Nanobody mutations against a SleB domain-containing cell wall hydrolase

The starting design is a 117-residue nanobody that sits against a helix and the adjoining loop of a SleB domain-containing cell wall hydrolase from Eubacteriales. All structures and outcomes here are computed, and none has been checked by experiment.

Target sequence: MHLLAHVVYGEARGEDYIGKVAVAAVVLNRVKSPHFPNTIKEVIYQPGAFTCVDDGQINLKPDHEAYLAAADAILGKDPTKGCLFYMNPRTATSRWMRKRISADNATVIGNHVFVP

Starting nanobody: QVQLQESGGGLVQPGGSLRLSCAASGSISSIVKTGWYRQAPGKQRELVAAIASDDSTAYADSVKGRFTISRDNAKNTVYLQMNSLKPEDTAVYYCTANALLLDDPYWGQGTQVTVSS

Co-folded model of the target and the binder:
């Protein structure tokens, strides 16, 4: 619960509530996926997985809305319908990520594009 | 609690086959992913294969095309079919299962697979 809320705050504190739930859901979808580690902690600390780990924002105290969004995702709310990746298309430079968002399965929520 | 019981290990010649089984019991409704890890002497434990609740799968590069993970939900059992076995596959094979919020996955006791001429 705490660590998931920290990632939500560090990655999505400027997003509307549904965008916060979406980021939390991506973390949990990775835990469920056979291609990702088995625990929330391992998923969050994969090298390069979340900017908030690299820049230290994961250590900021989450607000109430971040905790609520994490709780909703844990209870099964997933606005992304199973997506494993997201990016801000204004700031993303990864060719791999841009190639992925050209697929028919991309979902826009707030400032992020979510893909399978 | 969840209990995992592996079976099917043994001694086999190079090029041979084995089928490992992992039977799960207990509070199994919380399991979201099941998998196989292996550990050879002096090496770190490594992922071999995983299967999620939607039947999607992943494999280590070293076993792709040779090993197949599958599930029988009626028996609460996950299988690892291991074909074209090599001496490098010699290890203790562990079944794992994880639930979404656990800090550590459940682990079986392990089953020895030995591939030698």
């Amino acid at each position: 619960m705490h660590l998931l809320a920290h990632v939500v705050y560090g990655e999505a504190r400027g997003e509307d509530y549904i965008g916060k739930v979406a980021v939390a859901a991506v973390v949990l979808n990775r835990v469920k996926s056979p291609h990702f580690p088995n625990t929330i902690k391992e998923v969050i600390y994969q090298p390069g997985a979340f900017t908030c780990v690299d820049d230290g924002q994961i250590n900021l105290k989450p607000d109430h809305e971040a905790y609520l969004a994490a709780a909703d995702a844990i209870l099964g709310k997933d606005p992304t319908k199973g997506c494993l990746f997201y990016m801000n298309p204004r700031t993303a430079t990864s060719r791999w990520m841009r190639k992925r968002i050209s697929a028919d399965n991309a979902t826009v929520i707030g400032n992020h594009v979510f893909v399978p | 609690q969840v209990q995992l019981q592996e079976s099917g290990g043994g001694l086999v010649q190079p090029g041979g086959s084995l089928r490992l089984s992992c039977a799960a019991s207990g509070s199994i409704s919380s399991i979201v992913k099941t998998g196989w890890y292996r550990q050879a002497p002096g090496k770190q434990r490594e992922l071999v294969a995983a299967i999620a609740s939607d039947d999607s799968t992943a494999y280590a590069d070293s076993v792709k095309g040779r090993f197949t993970i599958s599930r029988d939900n009626a028996k609460n059992t996950v299988y690892l079919q291991m074909n074209s076995l090599k001496p490098e596959d010699t290890a203790v094979y562990y079944c794992t299962a994880n639930a979404l919020l656990l800090d550590d996955p459940y682990w079986g006791q392990g089953t020895q697979v030995t591939v030698s001429s």

Numbering runs sequentially along each chain, with no antibody scheme. In CDR1, the binder's Val32 rests against target Lys32, while its Lys33 hydrogen-bonds to target Asn38 and to the backbone of Val31, Ser33, Phe36 and Pro37. The binder's framework Tyr37 also bonds to that asparagine. CDR2 covers target Pro34 and His35, and CDR3 reaches target Leu28, Val31, Lys32, Asn38 and Ile74. Each variant mutates the working design, the best one so far.

1. Q: What does L100Q in CDR3 do?

A: It brings a large predicted loss. The binder's Leu100 lies against target Leu28, Val31 and Lys32, and with glutamine no reliable complex is modelled. A polar amide probably suits this largely nonpolar helical surface poorly.

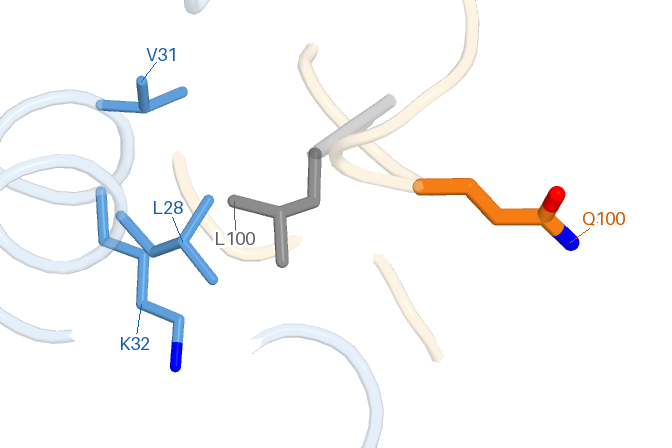
L100Q beside target Leu28, Val31 and Lys32, with the old side chain gray, the new one orange and target residues blue. In every panel, a dashed line is a polar contact in that particular model; the text counts only contacts that most of the models share.

2. Q: How does A58K in CDR2 fare?

A: It ranks worse than the working design. Lysine touches target Pro34 and His35, as alanine does, so the contacts leave the loss unexplained. A long, charged chain may be awkward against these rings.

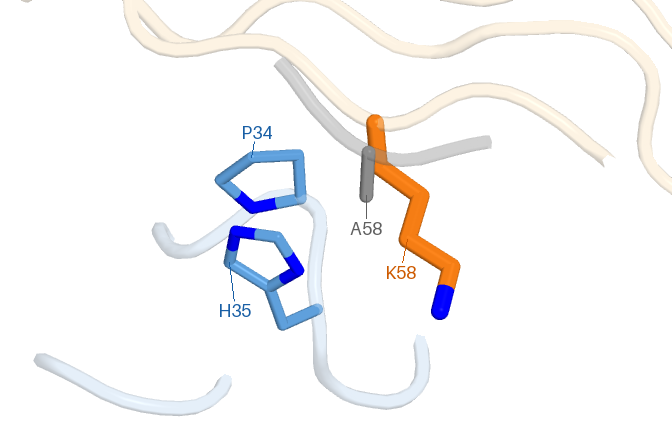
A58K with target Pro34 and His35.

3. Q: What about A58S at the same position?

A: The modelled interaction gets weaker. Serine also keeps the contacts with target Pro34 and His35. Since both a small and a long polar residue lose ground, this spot may prefer alanine's nonpolar methyl group.

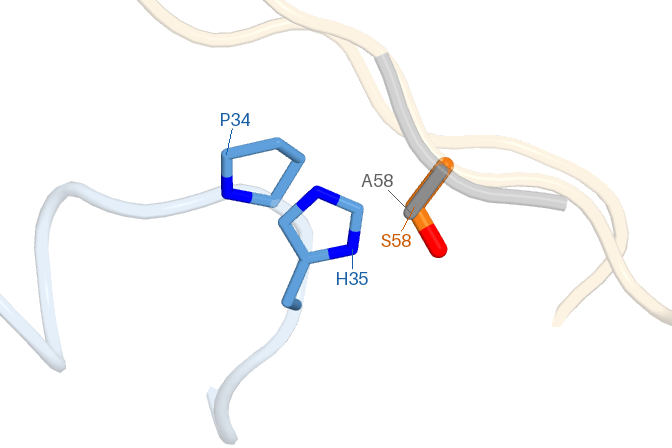
A58S with target Pro34 and His35.

4. Q: What follows from T57S, next door in CDR2?

A: The ranking is about level, and Thr57 stays. Either side chain only grazes target Pro34 and His35, so threonine's extra methyl seems to matter little. The binder's Ser56 loses its contact with Pro34 at no evident cost.

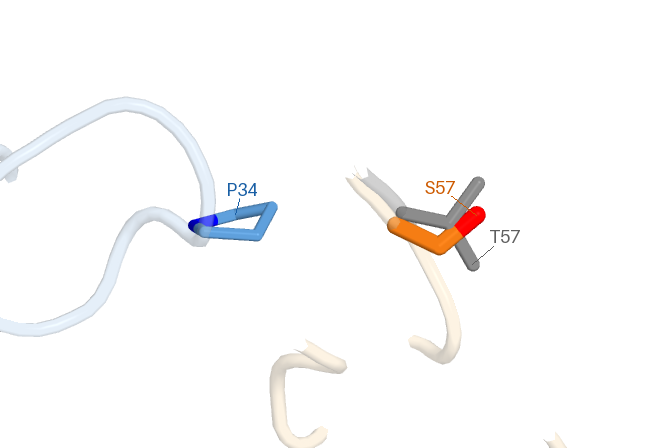
T57S near target Pro34.

5. Q: How does L101R affect the complex?

A: The modelled interface deteriorates sharply. In CDR3, Leu101 meets target Ile74, and the arginine variant cannot be placed with confidence. The likely cause is a charge replacing one partner in a hydrophobic pair.

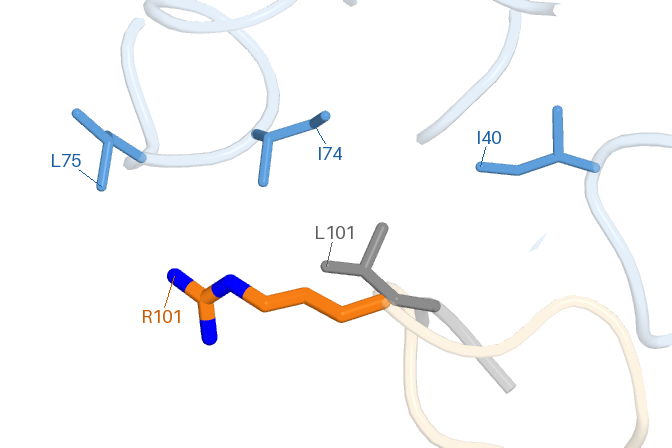
L101R with target Ile40, Ile74 and Leu75.

6. Q: Where does L102K in CDR3 rank?

A: It scores below the working design. Leucine and lysine both merely brush target Thr39, so direct contacts offer no explanation.

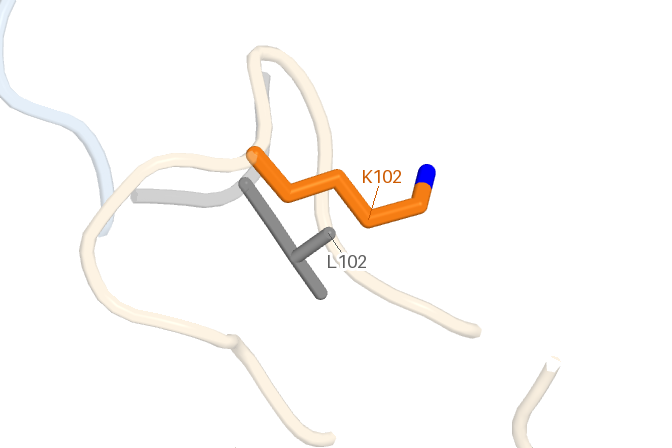
L102K, with no target residue near enough to draw.

7. Q: What happens with N98Y in CDR3?

A: This variant ranks far worse. The binder's Asn98 nestles against target Asn38 and hydrogen-bonds to its backbone, whereas tyrosine yields no dependable binding arrangement. The ring is probably too big for this position.

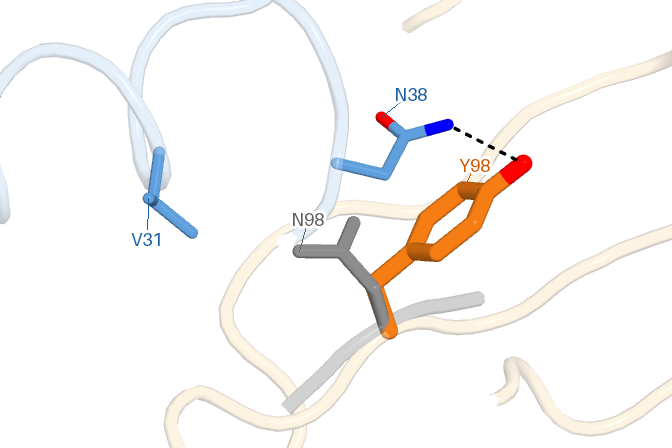
N98Y with target Val31 and Asn38.

8. Q: What is the effect of D104S in CDR3?

A: It gives a predicted gain and enters the working design. Aspartate and serine each make only glancing contact with target Thr39. Removing a negative charge at the rim may help, though the contacts do not show why.

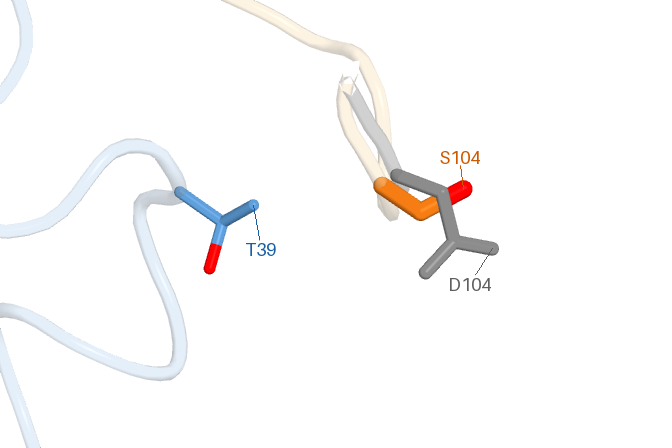
D104S near target Thr39.

9. Q: How does L100A compare with the working design?

A: It scores far below it. Alanine replaces the leucine that spans target Leu28, Val31 and Lys32, and no trustworthy complex emerges. Read alongside L100Q, this suggests that the site needs both bulk and nonpolar character.

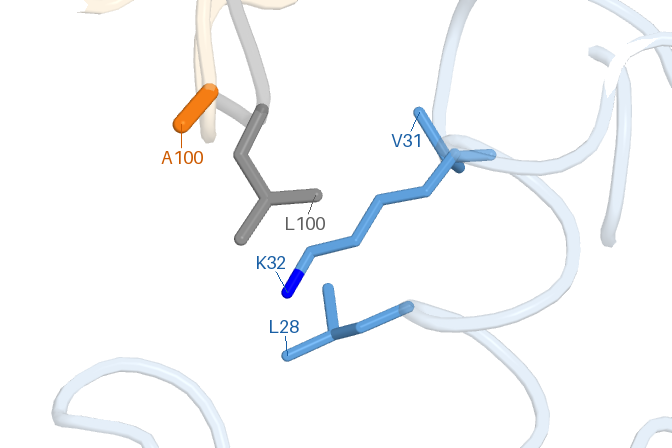
L100A with target Leu28, Val31 and Lys32.

10. Q: What does P105M in CDR3 change?

A: The modelled interaction gets much weaker. Pro105 only skims target Asn38 and Thr39, yet with methionine the nanobody's placement becomes uncertain. Such light contact hardly explains the loss, so proline's rigid ring may be holding CDR3 in shape.

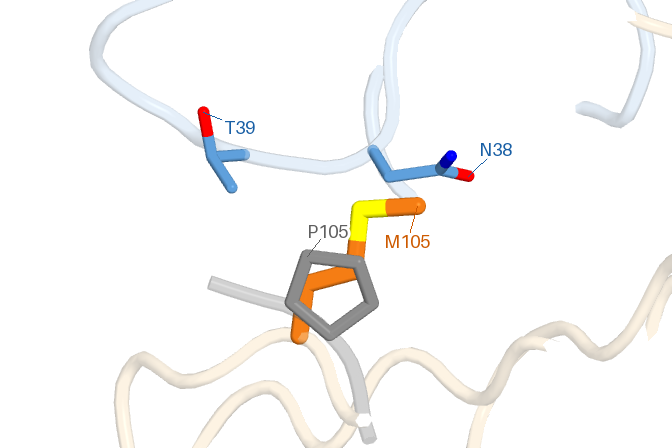
P105M with target Asn38 and Thr39.

11. Q: How does N98T turn out?

A: The modelled interface improves, and the mutation is carried forward. Threonine still sits against target Asn38, but hydrogen-bonds to its side chain instead of its backbone. The binder's Pro105 now settles against Asn38 too, while its Leu100 loses touch with target Leu28. A compact polar residue may let CDR3 fit more closely around the asparagine.

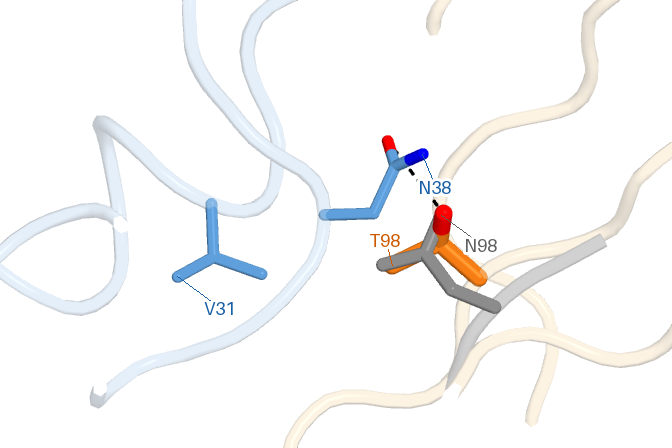
N98T with target Val31 and Asn38.

12. Q: What comes of A52Y in CDR2?

A: The predicted loss is large. The binder's Ala52 lies against target Pro34, and the tyrosine variant finds no convincing position on the target. There is probably too little room for an aromatic ring beside this loop.

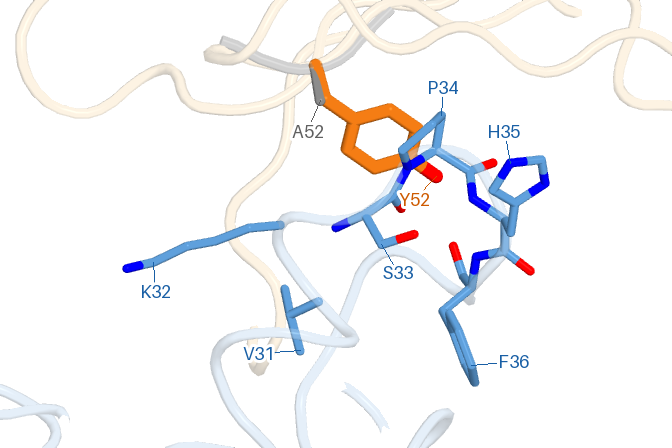
A52Y laid onto the earlier design's pose, with target Val31, Lys32, Ser33, Pro34, His35 and Phe36.

13. Q: What does L102S do to the ranking?

A: It leaves the ranking essentially unchanged, so Leu102 stays. Serine, like leucine, is only marginally in touch with target Thr39, and the binder's Ala52 slips off target Pro34. Leucine's bulk appears dispensable, which suggests that the L102K loss comes from lysine's charge or length.

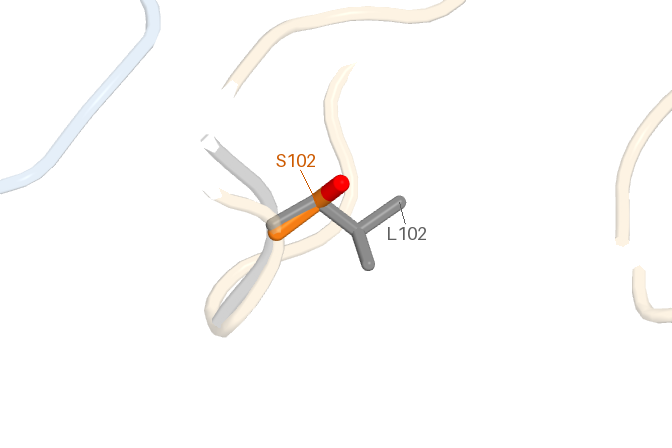
L102S, with no target residue near enough to draw.

14. Q: And A52G?

A: It scores about the same, and Ala52 is retained. Alanine's contact with target Pro34 gives way to faint contacts with Lys32 and Pro34. Together with A52Y, this implies that being small matters more here than having a methyl group.

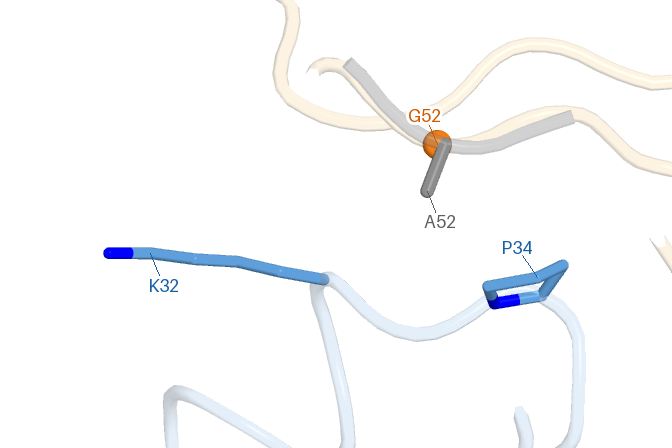
A52G with target Lys32 and Pro34.

15. Q: How does A99Y in CDR3 perform?

A: It ranks better and joins the working design. Alanine has no consistent target contact, and tyrosine just grazes target Asn38. The neighbouring binder residue Leu100 regains its contact with target Leu28, so the benefit may be indirect, through the positioning of CDR3.

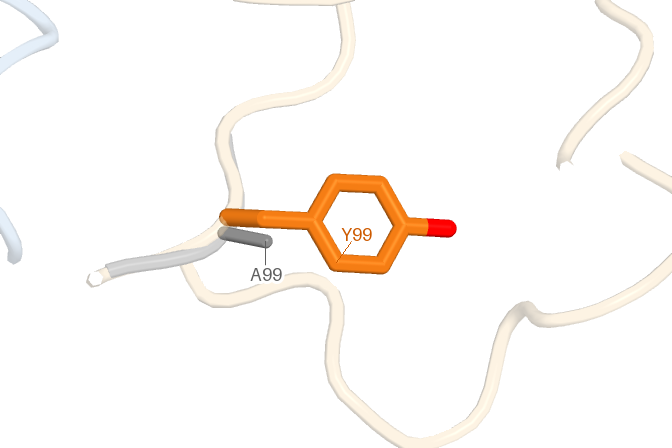
A99Y, with no target residue near enough to draw.

16. Q: What results from T98K?

A: The modelled interface deteriorates badly, and Thr98 stays. Threonine fits against target Asn38 and hydrogen-bonds to it, while lysine leaves no credible complex. As with tyrosine, the side chain is probably too large, and its charge may add to the problem.

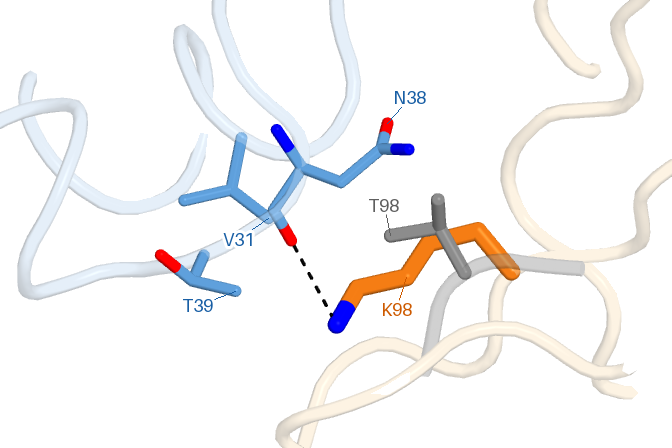
T98K with target Val31, Asn38 and Thr39.

The best design overall carries N98T+A99Y+D104S. It ranks far better than the start, and its interface is predicted with confidence.

Final nanobody: QVQLQESGGGLVQPGGSLRLSCAASGSISSIVKTGWYRQAPGKQRELVAAIASDDSTAYADSVKGRFTISRDNAKNTVYLQMNSLKPEDTAVYYCTATYLLLDSPYWGQGTQVTVSS

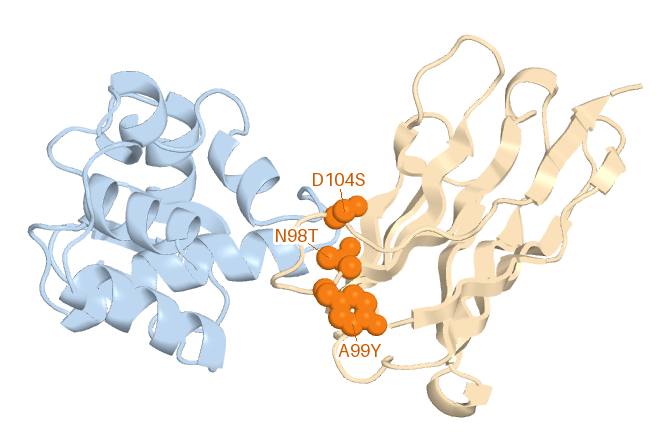
The whole final complex, with the target pale blue, the binder pale orange and the side chains that differ from the start as orange spheres.

On this target, the predictions favor a binder that combines hydrophobic contact on the helices with hydrogen bonds to the loop. Leucine suits binder position 100, against target Leu28, Val31 and Lys32, and position 101, against target Ile74. Around target Asn38, they favor a compact polar residue at binder position 98, with threonine the best of those tried, and proline at 105. The binder's Lys33 and Tyr37 supply hydrogen bonds in both the starting and final models, though neither is tested by mutation. Facing target Pro34, small residues are preferred: alanine at binder position 58, and alanine or glycine at 52. At the margins, Tyr99 and Ser104 each add a predicted gain, while binder positions 57 and 102 tolerate serine.

The predictions argue against making binder position 100 polar or small, putting a charge at 101, placing large residues at 52 or 98, replacing Pro105 with methionine, or introducing lysine or serine at 58 or lysine at 102.